# A nanobody interface with archaeal riboflavin kinase

The target is an archaeal riboflavin kinase.

Target sequence: MWSHSSVLYNPHEIQVLKHLAMDGAMEDFIPVSSGELGRELGLSQQTASRRILDLLDKGLIQRELGARRQLIRLTEDGMKALQTEYADYVSIFEVRDRVSLRGTVVSGLGEGRYYIEQNGYREQFRRLLDMDPFVGTLNIRLAGEDRGKVQLLRRSTGIPMRGFTQGSRTFGAVKAFNALLGDIRCAVVMPQRSHHMDTIEIISEHQLRKLLDIHDGDVVELHVILRTPI

Starting nanobody, numbered sequentially along the chain: QVQLVESGGGLVQAGGSLRLSCAASGSTVSNNITGWYRQAPGKQRELVAAILKDGSTYYADSVKGRFTISRDNAKNTVYLQMNSLKPGDTAVYYCNLIEKVDGLLQFYWGQGTQVTVSS

Folding the sequences together gives this model.
Amino acid sequence: MWSHSSVLYNPHEIQVLKHLAMDGAMEDFIPVSSGELGRELGLSQQTASRRILDLLDKGLIQRELGARRQLIRLTEDGMKALQTEYADYVSIFEVRDRVSLRGTVVSGLGEGRYYIEQNGYREQFRRLLDMDPFVGTLNIRLAGEDRGKVQLLRRSTGIPMRGFTQGSRTFGAVKAFNALLGDIRCAVVMPQRSHHMDTIEIISEHQLRKLLDIHDGDVVELHVILRTPI
Amino acid sequence: QVQLVESGGGLVQAGGSLRLSCAASGSTVSNNITGWYRQAPGKQRELVAAILKDGSTYYADSVKGRFTISRDNAKNTVYLQMNSLKPGDTAVYYCNLIEKVDGLLQFYWGQGTQVTVSS
């Protein structure tokens, strides 16, 4: 049910979050006055105060007790709300068959190899991607303007892969996208229950690290194909 | 400016041989990953052979035992010796050089040379 998270946010909440972020609340705690916020947004002080409280209740902002002023910063969930909003505008204005991502190679914990070697996933990789992947993943952390594109991929249909049970273990659903690193065919794989905010996992038939002499800290550019004909 | 110029393609009968050459300028073959790709009509470009950063070689399964990649560092040139050619080897062959500049991979390509294998 990935597509529902962006529809759950109240437009008034997005309005306040955006204003706070433009004032620097993504980077640092900032002082916030409900009166000033109200004036800037065309709201009464009481309405602005209620919206701050609503954001706190939903865990989209956090505040510290100051001597005279509340200090407010966006939480990870608050930042995700804005990134989802951004992805919606990208979808509205940029009708594209593919998207370019640039990121820095990072180490995983070896979990990708464990999942890629499971027969339940490998059968689907062969059937749906026409790929027999090297057992391992290349992990990339996105930064800057590309951070919001993780949410774009999560909202996109992609190539769905079903979860399965093997023995006593349950393996979750995964979404995939065909991709190119340079001209080397690969795919992005995204677990349904991802804890990675800015990181994507890439599979290929080749051992990409060896083939391309890739080390942690290297920067790669990936072209992801968003539209898959049915 | 990195430039790659392929040569040595042409028409050859099945079972025959060709030697492709790729002259590089603006970068060196000794310090970089180099390789040969091919693209048949209607198909995606595929990696055929490469000399990797550690000096080891890679070959696609379809060409193992028939093709040999090598390089001459003094001439700054990469070669692909293609033996026992089959009609399925018909494609445009591209030389590739991959440079790492400030941690970013840069892919360079030649114009391509046509190889046609007749039965």

All structures and effects described here come from computation, not from laboratory measurement.

## The CDR3 loop

The first step, L104E in the binder's CDR3, is predicted to boost binding. Leucine rests against target V219. Glutamate keeps that contact and adds a salt bridge to target R102, which probably explains the gain. The replacement is carried forward.

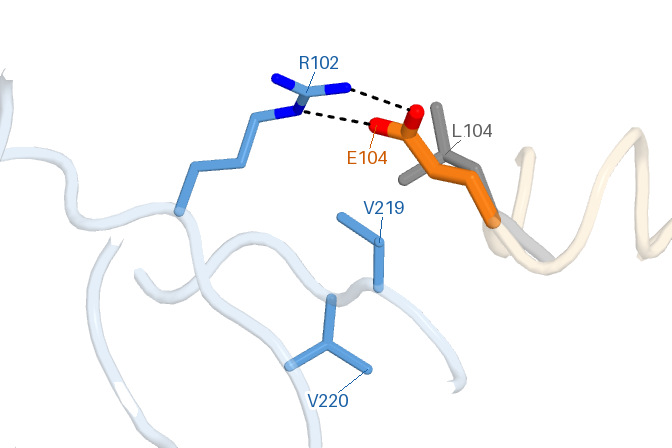
L104E beside target R102, V219 and V220, with the old side chain gray, the new one orange and target residues blue. The close-ups each come from a single predicted structure, whose polar contacts are dashed; only those that persist from model to model count as bonds in the text.

Next, I98A and G103R together boost predicted binding, and both are kept. Binder I98 only grazes target L212, and alanine makes no lasting contact. R103 retains glycine's backbone hydrogen bond with target V219, adding a salt bridge to D218 and a hydrogen bond to the D216 backbone. The step does not show which replacement is responsible.

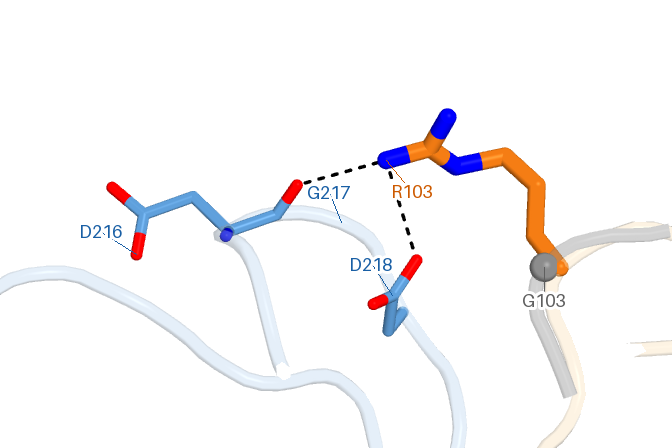
G103R with target D216, G217 and D218.

## CDR2 and CDR3 side chains

K53Y, in CDR2, is predicted to diminish binding sharply. Both side chains lie against target D213, so the contacts alone do not explain the loss. A positive charge may suit this acidic neighbor better than a bulky, neutral ring. K53 stays.

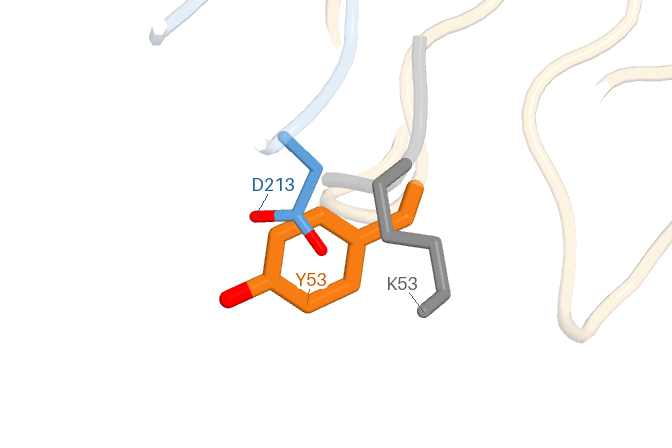
K53Y next to target D213.

Combining L52K, L105F and F107Y greatly diminishes predicted binding, and none is kept. In the best design so far, L52 leans on target K210 and L211, L105 on L212, I214 and V220, and F107 on L181, G182 and L212. The variant cannot be placed reliably on the target, so its contacts are unknown. Added charge, bulk or polarity may disrupt this largely nonpolar fit.

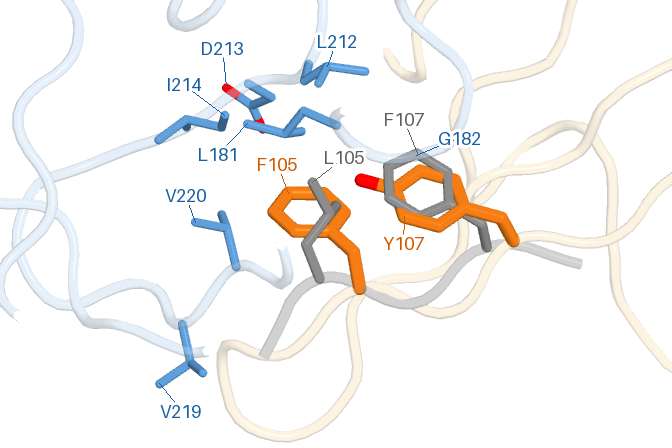
L105F and F107Y with target L181, G182, L212, D213, I214, V219 and V220.

With Y58N and F107K, binding is predicted to diminish steeply, and the pair is discarded. N58 hydrogen-bonds to target H206, which tyrosine simply touches, and also meets L211. K107 trades phenylalanine's nonpolar contacts for a salt bridge to target D183, while binder R45 loses its own bridge to that residue. The lysine may thus sacrifice packing merely to displace an existing partner, though Y58N could contribute.

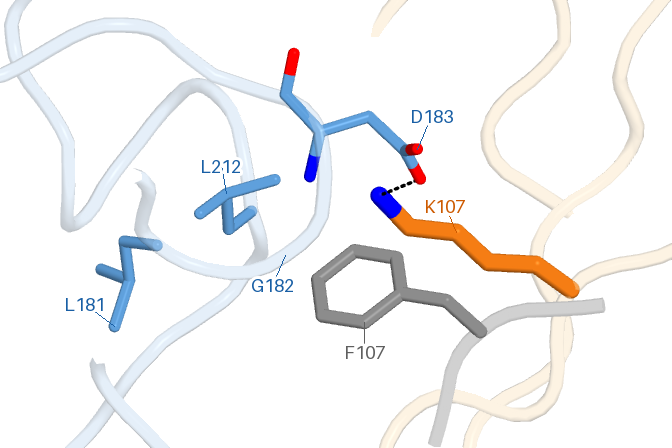
F107K with target L181, G182, D183 and L212.

Y58F with E104K is predicted to diminish binding, so neither is retained. F58 preserves the ring contact with target H206. K104 still touches target V219 but puts a positive charge near R102 where the salt bridge was, making repulsion the likelier cause.

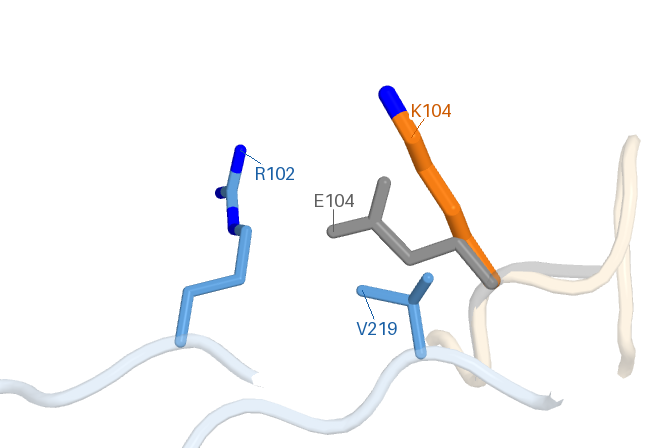
E104K beside target R102 and V219.

## CDR3 and its surroundings

The single replacement K100L strongly diminishes predicted binding. Binder K100 forms salt bridges with target D213 and D218, and hydrogen bonds with H215 and the D213 backbone. Leucine keeps only a nonpolar contact with D218, and binder Y37 parts from target I184. This acidic loop appears to need the charged amine, and K100 remains.

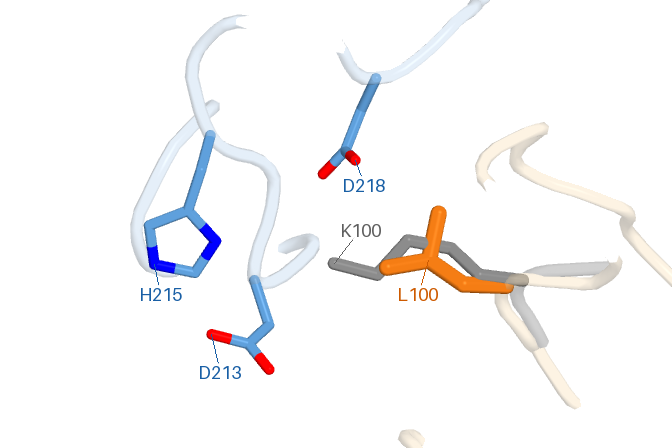
K100L among target D213, H215 and D218.

A step joining I33L, R103K and F107L is predicted to diminish binding substantially and is set aside. L33 keeps contact with target L212 but loses D213. K103 holds the backbone bond to target V219 without arginine's links to D216 and D218. L107 still meets target L181 and G182 but touches I184 instead of L212. Framework contacts also shift, and this step alone cannot apportion the loss.

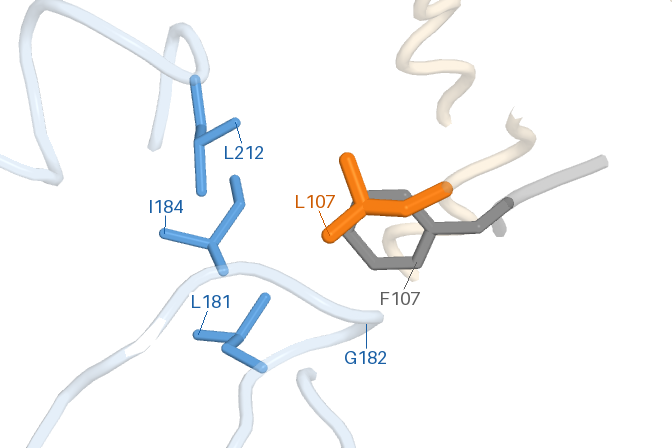
F107L with target L181, G182, I184 and L212.

On its own, L105R is predicted to diminish binding severely. Leucine nestles against target L212, I214 and V220, and its backbone hydrogen-bonds with V219. Arginine exchanges these for a salt bridge to target D213 and hydrogen bonds to the L212 and D213 backbones. Meanwhile, binder K100 loses its bridge to D213 and its bond to H215. The new polar contacts apparently cannot repay these losses, and L105 stays.

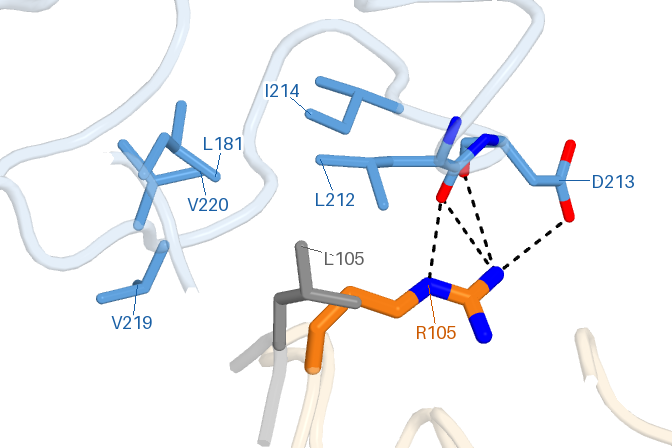
L105R with target L181, L212, D213, I214, V219 and V220.

R103K alone leaves predicted binding essentially unchanged, and the best design so far keeps arginine. Lysine maintains the backbone bond with target V219 but lacks the links to D216 and D218, which therefore seem dispensable. This points to I33L, F107L or the combination as the source of the loss when they accompany R103K.

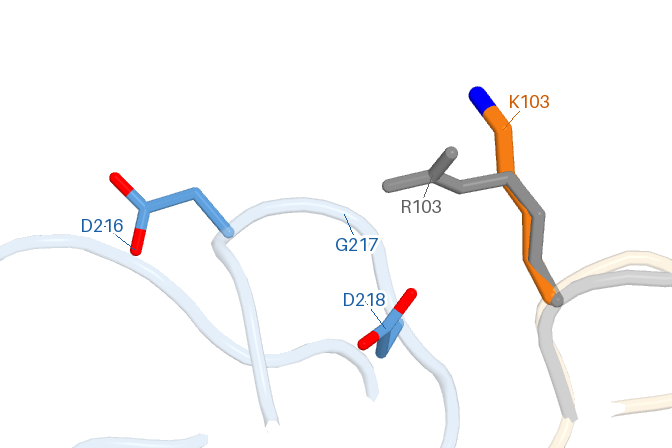
R103K near target D216, G217 and D218.

Pairing R103G with E104I diminishes predicted binding, and both are dropped. Each position keeps its contact with target V219, but glycine gives up D216 and D218, and isoleucine cannot form the salt bridge to R102. The result fits a preference for an acid at binder position 104, although the glycine may also matter.

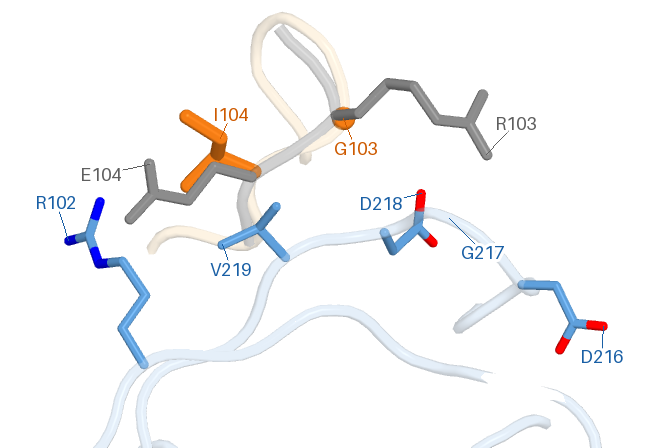
R103G and E104I with target R102, D216, G217, D218 and V219.

Y58L plus R103H is predicted to diminish binding and is not adopted. Where tyrosine sits against target H206, leucine only brushes H206 and L211. Histidine, like lysine, keeps just the backbone bond to target V219, and binder Y37 and R45 lose packing against target D183. Since lysine is tolerated at 103, the missing ring at 58 or histidine's weaker charge may be responsible.

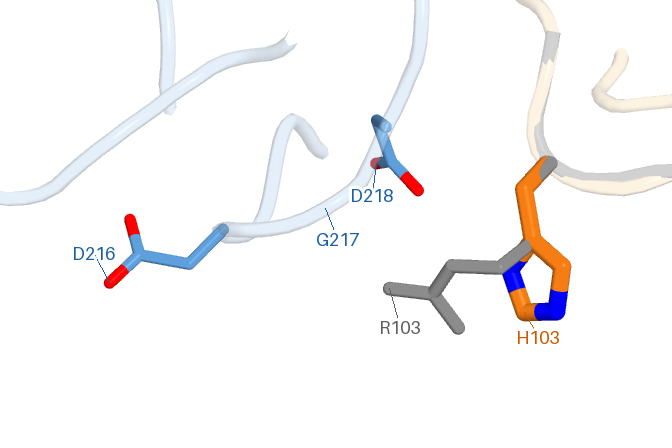
R103H beside target D216, G217 and D218.

When R103G accompanies F107Y, predicted binding diminishes greatly, and neither is kept. No dependable model of the complex emerges, so the new contacts are unknown. F107Y occurs in both variants with this problem, suggesting that a hydroxyl fits poorly where phenylalanine meets target L181, G182 and L212, but neither variant isolates it.

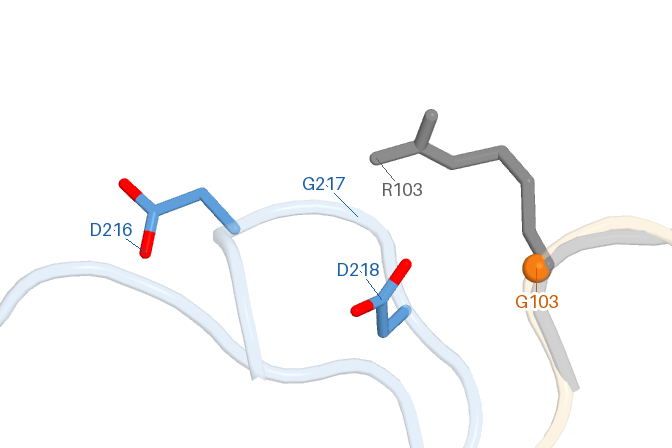
R103G with target D216, G217 and D218.

## CDR1 and CDR2

Together, N31D, I33T and S56D are predicted to boost binding, and all are carried forward. Binder position 31 makes no persistent contact before or after. I33 lies against target L212 and D213, whereas threonine hydrogen-bonds to the L211 backbone. S56 has no stable partner, but aspartate forms a salt bridge with target K210. Either new polar contact with this helix could underlie the gain.

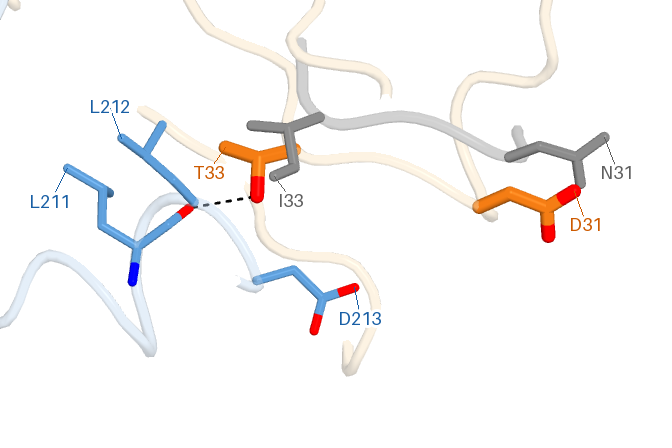
I33T and N31D with target L211, L212 and D213.

## The whole interface

The best design overall carries N31D, I33T, S56D, I98A, G103R and L104E. It is predicted to bind far better than the starting nanobody, and its interface is modelled with confidence.

Final sequence: QVQLVESGGGLVQAGGSLRLSCAASGSTVSDNTTGWYRQAPGKQRELVAAILKDGDTYYADSVKGRFTISRDNAKNTVYLQMNSLKPGDTAVYYCNLAEKVDRELQFYWGQGTQVTVSS

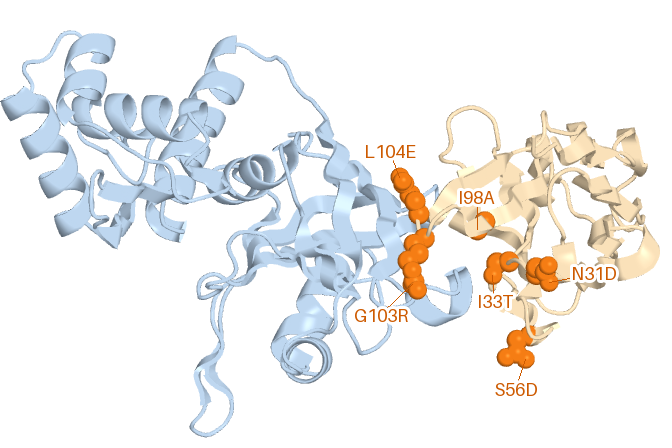
The final complex, with the target pale blue, the binder pale orange and side chains that differ from the start as orange spheres.

Against this target, the predictions favor a nonpolar center ringed by complementary charges. At the center, binder L105 covers target L212, I214 and V220, while F107 covers L181, G182 and L212, and the backbone at binder positions 103 and 105 pairs with target V219.

Around it, single replacements support lysine at 100 for target D213, H215 and D218, lysine at 53 for D213, and glutamate at 104 for R102. Position 103 accepts arginine or lysine, and framework R45 pairs with target D183. Support for threonine at 33, aspartate at 56 and an aromatic ring at 58 comes only from combined replacements.

The predictions disfavor tyrosine at 53, leucine at 100 and arginine at 105. Less certainly, they argue against replacing F107 or placing a positive charge near target R102. New salt bridges appear most useful where they leave the existing packing and charge pairs intact.